Student: How does an antibody grip a site where greasy side chains sit among charges and exposed backbone? The target is a bacterial alpha-D-phosphohexomutase C-terminal domain-containing protein, and the binder is an Fv.

Target: MLLRRIEEEYGPKGNVTKIDGLSVSFDDWRFNLRKSNTEPVIRLNVESRHNDALMRQKTEELLAKIVR

Starting design: VH: EVQLQQSGPELVKPGASVKISCKASGYTFTDSLMNWVKQSPEKSLEWIGEMYIKGLLTTYNQNFKAKATLTVDQSSSTAYMQLKSLTSEDSAVYYCARRSIQLGNGIILKIDVWGTGTTVTVSS VL: DIQMTQSPASLSASVGATVTITCRTSENIDNDLAWYQQRQGKSPQLLVYAASSLADGVPSRFSGSGSGTQYSLKINSLQSEDVARYYCQHTYDYPWTFGGGTQLEIK

Tutor: It has to cover the nonpolar surface without stranding polar groups. The target offers helical L63, A64 and V67, a loop and strand running from E39 to R43, and the positive charges of K35 and R68. None of these binders has been made or tested, so every structure and outcome is a prediction. HC and LC mark the binder's heavy and light chains, each numbered sequentially.

Student: HC L33 rests on target V67, while LC Y94 lies against target R68 and hydrogen-bonds to its backbone. Will HC L33V with LC Y94F let the binder engage the target more strongly?

Tutor: No, far less strongly, by prediction. No reliable pose emerges. Valine shortens a nonpolar contact and phenylalanine removes a hydrogen-bonding hydroxyl, so either could contribute.

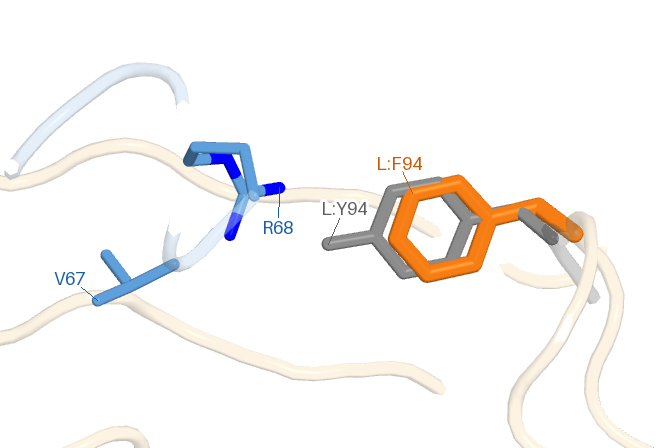
LC Y94F near target V67 and R68, with the old side chain gray, the new one orange and target residues blue. Each close-up shows one of several predicted models, with close polar atoms joined by dashes; the text goes by what most predictions agree on, which may be fewer bonds.

Student: How does HC L33V alone, trimming that leucine on target V67, alter the interaction?

Tutor: The predicted interaction is diminished. Valine still reaches V67, though perhaps less snugly, and LC D30 stops packing against target K35. The milder loss suggests that LC Y94F adds harm of its own in the pair.

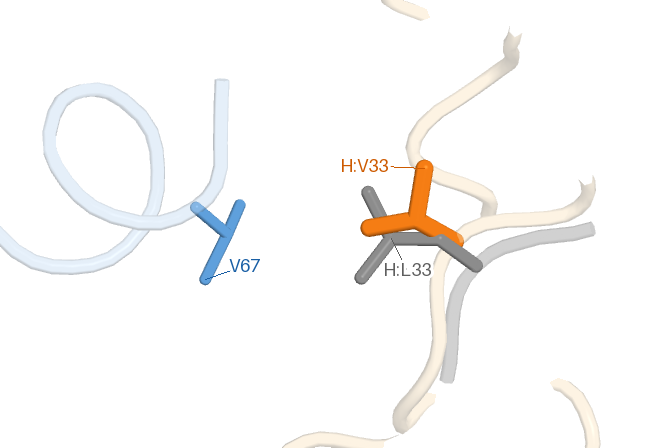
HC L33V beside target V67.

Student: HC Y52 covers target A64 and shares V67 with HC L33. How should HC L33F with HC Y52W rank against the starting design?

Tutor: Far below it in predicted binding, with no dependable pose. Two enlarged side chains may crowd the helix, but their effects cannot be separated.

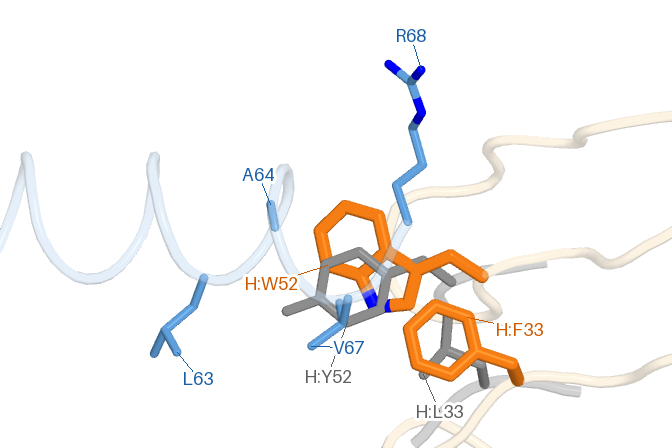
HC Y52W and HC L33F with target L63, A64, V67 and R68.

Student: LC Y92 touches target M1 and hydrogen-bonds to its backbone. Is binding better after LC Y92W, or not?

Tutor: Not better; it is predicted to be about unchanged. Tryptophan keeps the packing and loses the hydrogen bond. That bond may be worth little, or the broader ring may compensate. The starting design stays.

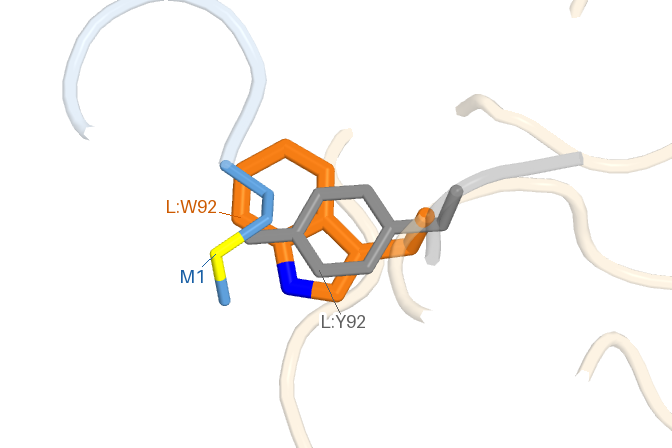
LC Y92W beside target M1.

Student: HC I107 pairs backbone to backbone with target I42 and nestles against I42 and L63. LC S53 meets target P40, and HC Y52 meets A64 and V67. Which way do HC Y52L, HC I107F and LC S53I shift affinity?

Tutor: Sharply downward, in the prediction. Without a trustworthy pose, contacts cannot explain it. One possibility is that phenylalanine is too bulky between strand and helix and disturbs the backbone pairing.

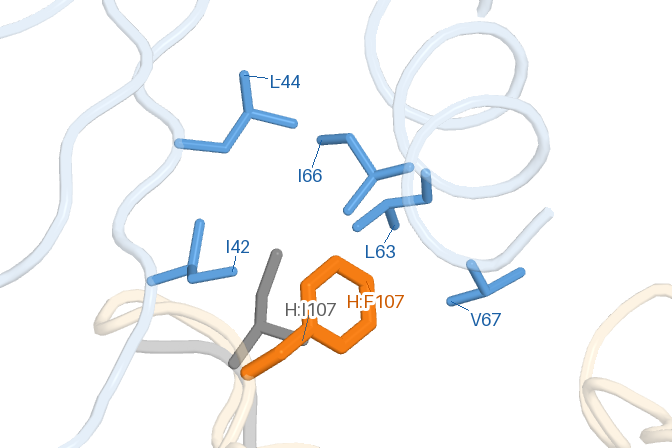
HC I107F among target I42, L44, L63, I66 and V67.

Student: HC G106 grazes target V41, I42 and R43, and LC Y92 holds target M1. Is HC G106A with LC Y92K affinity-enhancing, affinity-reducing or neutral?

Tutor: Strongly affinity-reducing, as modelled, and the pose is uncertain. The loop may need glycine's small size or flexibility, or lysine may be a poor substitute for a ring against methionine.

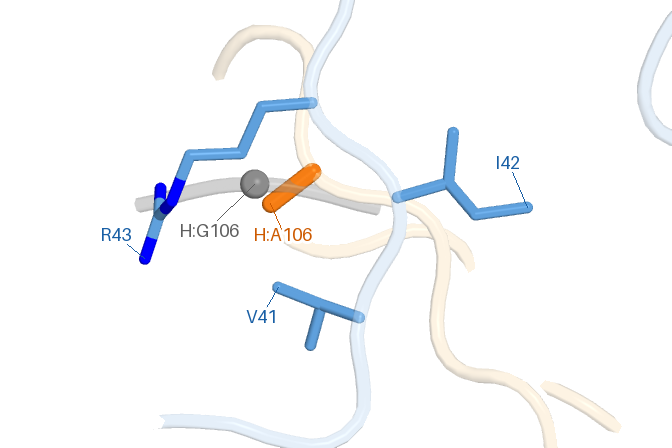
HC G106A beside target V41, I42 and R43.

Student: HC G55 has no lasting target contact, and HC I108 leans on target V41. Will HC G55K with HC I108R make the binder engage more strongly?

Tutor: Yes, it is expected to. The lysine brushes target A64, and the arginine spans P40 and V41, although HC N105 loses its backbone hydrogen bond to target R43. Arginine's long stem can pack while its charged tip stays in water, which may suit this loop. Neither edit is isolated, and both enter the best design so far.

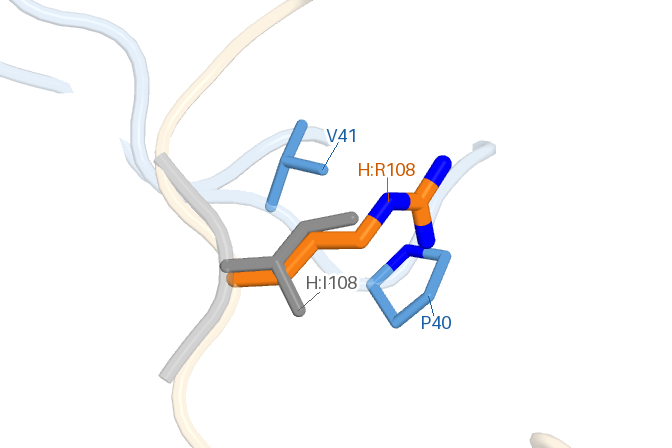
HC I108R beside target P40 and V41.

Student: HC N105 now hydrogen-bonds to target E39 and R43. What does HC N105I do to the interaction?

Tutor: The computed interaction weakens. Isoleucine only skims R43, and its side chain cannot hydrogen-bond, so these charged residues probably lose a useful polar partner.

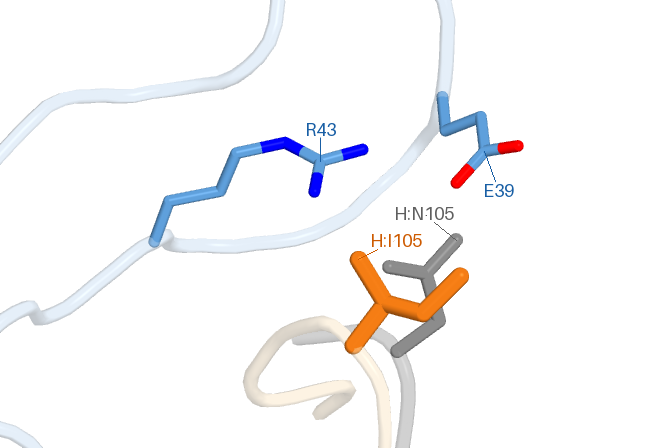
HC N105I near target E39 and R43.

Student: HC R108 lies across target P40 and V41. Where does HC R108F rank against the best design so far?

Tutor: Far below it, by prediction. Phenylalanine still covers both residues, and HC N105 even regains its backbone bond to target R43, so the contacts don't explain the loss. Perhaps a flexible, positive side chain suits the neighborhood of target E39 better than a rigid ring.

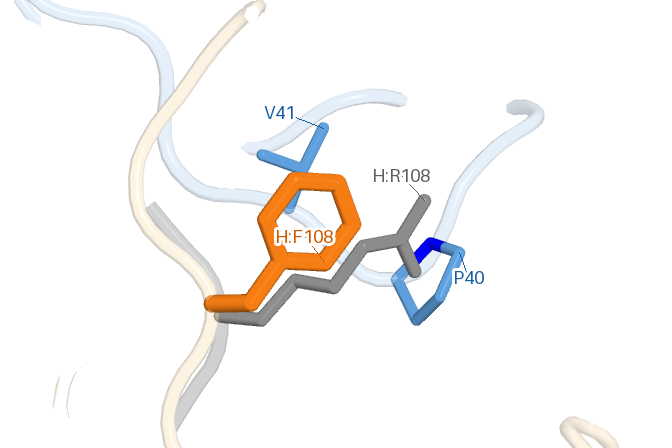
HC R108F beside target P40 and V41.

Student: HC L109 presses on target V67, and HC G106 lightly touches target V41 through R43. Is binding better after HC G106A with HC L109F?

Tutor: No, it is predicted to be much worse, with no credible pose. Both steps containing HC G106A fare badly, which casts suspicion on it, but phenylalanine could also overfill the space beside V67.

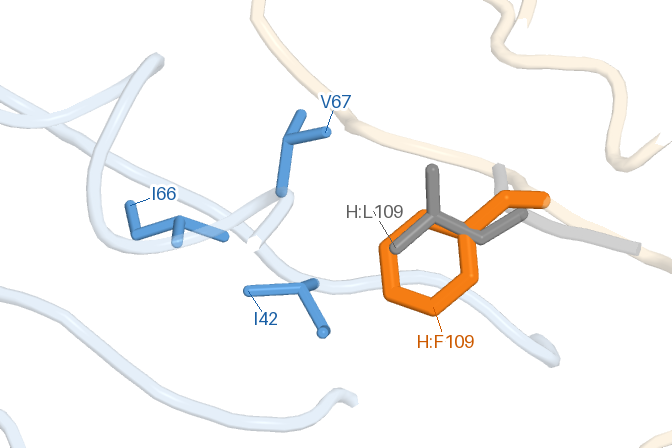
HC L109F with target I42, I66 and V67.

Student: HC R99 hydrogen-bonds to the backbone of target V67. In which direction does HC R99K move affinity?

Tutor: Upward; predicted affinity rises. Lysine keeps that bond, while HC L33 and HC L57 pick up packing against target R68 and LC Y94 gives it up. The smaller charged tip may let the target's tail settle closer to the heavy chain. This edit is carried forward.

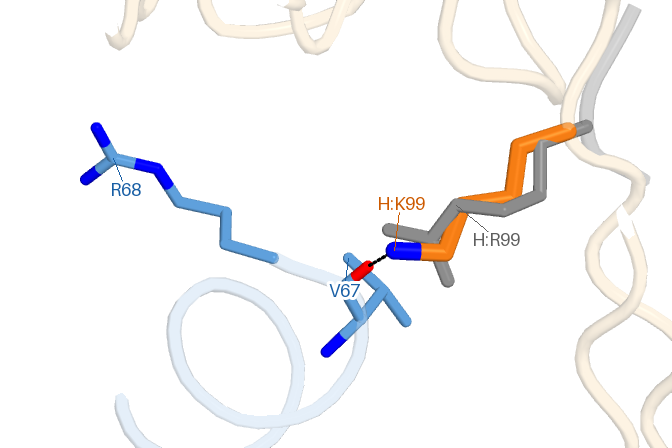
HC R99K near target V67 and R68.

Student: With HC L57 against target R68 and HC K99 bonded to the V67 backbone, how would you classify HC L57I with HC K99R?

Tutor: Affinity-reducing, as computed. Both positions keep their contacts, but target R68 trades its packing with HC L33 for LC Y94 again. That reversal fits a preference for lysine, although the isoleucine may share the blame.

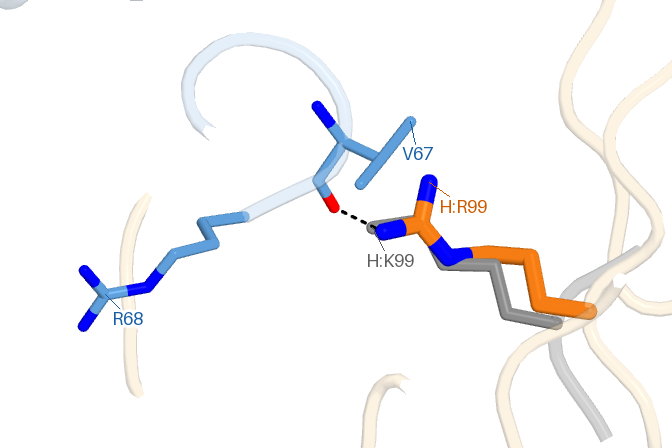
HC K99R near target V67 and R68.

Student: HC G104 makes no stable contact, LC Y94 bonds to the backbone of target R68, and LC W96 just reaches R68. Will HC G104S, LC Y94W and LC W96N strengthen engagement?

Tutor: Yes, the modelled binding is stronger, and all three are kept. LC W94 retains the backbone bond and lies against target R5 and R68, while LC D93 gains a salt bridge to R5. HC S104 and LC N96 make no consistent target contact. Tryptophan's broad face and ring NH offer a plausible explanation, but the other edits could help by making room or shaping the loops.

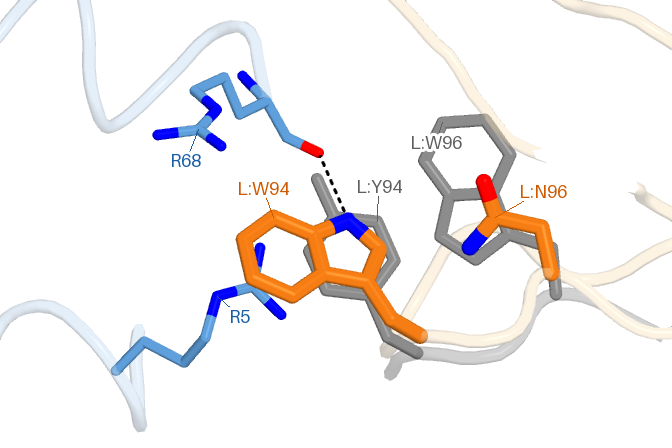
LC Y94W and LC W96N with target R5 and R68.

Student: HC L33 touches target V67 and R68, HC R108 covers P40 and V41, and LC Y49 rests on P40. How do HC L33I, HC R108D and LC Y49T alter the interaction?

Tutor: It is greatly diminished in the prediction. Isoleucine keeps only V67, aspartate keeps only V41, and threonine loses its hold. HC K99 and LC W94 also lose their bonds to the target backbone. Uncovering P40 and putting an acid near target E39 may both hurt.

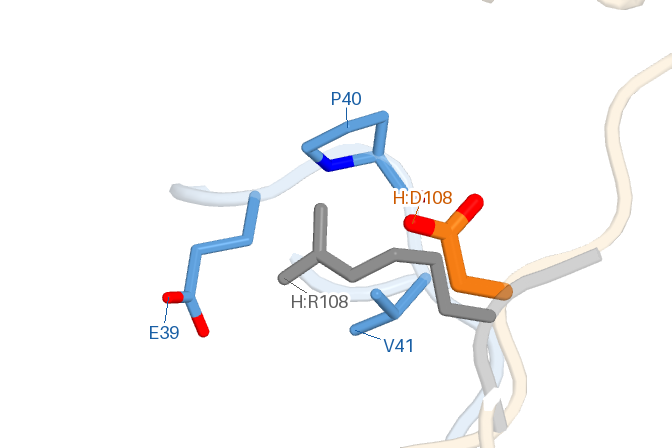
HC R108D near target E39, P40 and V41.

Student: HC L103 sits on target L63, HC N105 bonds to E39 and R43, and LC D32 forms a salt bridge with K35. Where do HC L103I, HC N105D and LC D32T rank together?

Tutor: Far below the best design so far in predicted binding. With no reliable pose, the cause is open. Aspartate could repel E39, threonine cannot keep the salt bridge, and isoleucine changes the shape offered to L63.

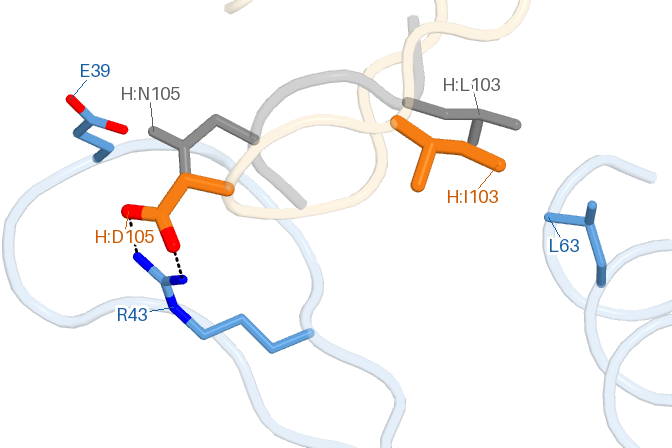
HC N105D and HC L103I with target E39, R43 and L63.

Student: HC L109 makes a nonpolar contact with target V67. Is binding better after HC L109N, or not?

Tutor: Not better; it is predicted to be far worse. Asparagine hydrogen-bonds to the V67 backbone instead of packing there, while HC L103 loses its packing on target L63 and HC R108 on P40. The new bond apparently cannot repay the lost hydrophobic cover.

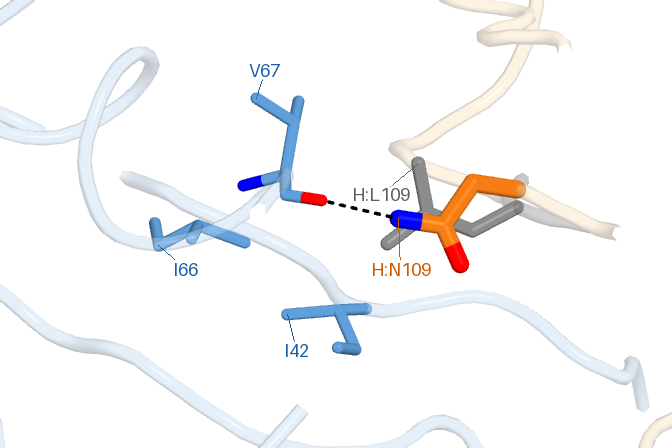
HC L109N with target I42, I66 and V67.

Student: Which design comes out best overall?

Tutor: The one carrying HC G55K, R99K, G104S and I108R with LC Y94W and W96N. It is predicted to bind far better than the start, with a confidently modelled interface.

Final design: VH: EVQLQQSGPELVKPGASVKISCKASGYTFTDSLMNWVKQSPEKSLEWIGEMYIKKLLTTYNQNFKAKATLTVDQSSSTAYMQLKSLTSEDSAVYYCARKSIQLSNGIRLKIDVWGTGTTVTVSS VL: DIQMTQSPASLSASVGATVTITCRTSENIDNDLAWYQQRQGKSPQLLVYAASSLADGVPSRFSGSGSGTQYSLKINSLQSEDVARYYCQHTYDWPNTFGGGTQLEIK

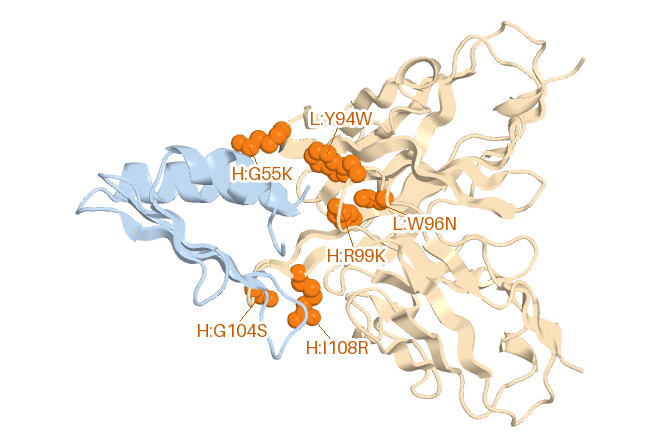
The whole final complex, with the target pale blue, the binder pale orange and side chains that differ from the start as orange spheres.

Student: So what does this target want from a binder?

Tutor: The predictions favor close nonpolar cover of target L63, A64 and V67 by HC L33, Y52, I101, L103 and L109, with HC I107 paired to the I42 backbone. Single edits support leucine at HC 33 and 109.

Around that core, they favor lysine at HC 99 for the V67 backbone, a hydrogen-bonding asparagine at HC 105 for target E39 and R43, and arginine over phenylalanine at HC 108. Less directly, they support an aromatic hydrogen-bond donor at LC 94 for target R68, rings at LC 92 and 49 for M1 and P40, and acids at LC 30 and 32 for K35.

They argue against shortening the core leucines, making them polar, or putting greasy side chains at HC 105 and 108 in place of the polar ones. Larger rings against the helix, alanine at HC 106 and acids near target E39 also look unfavorable, though that evidence comes only from combined edits.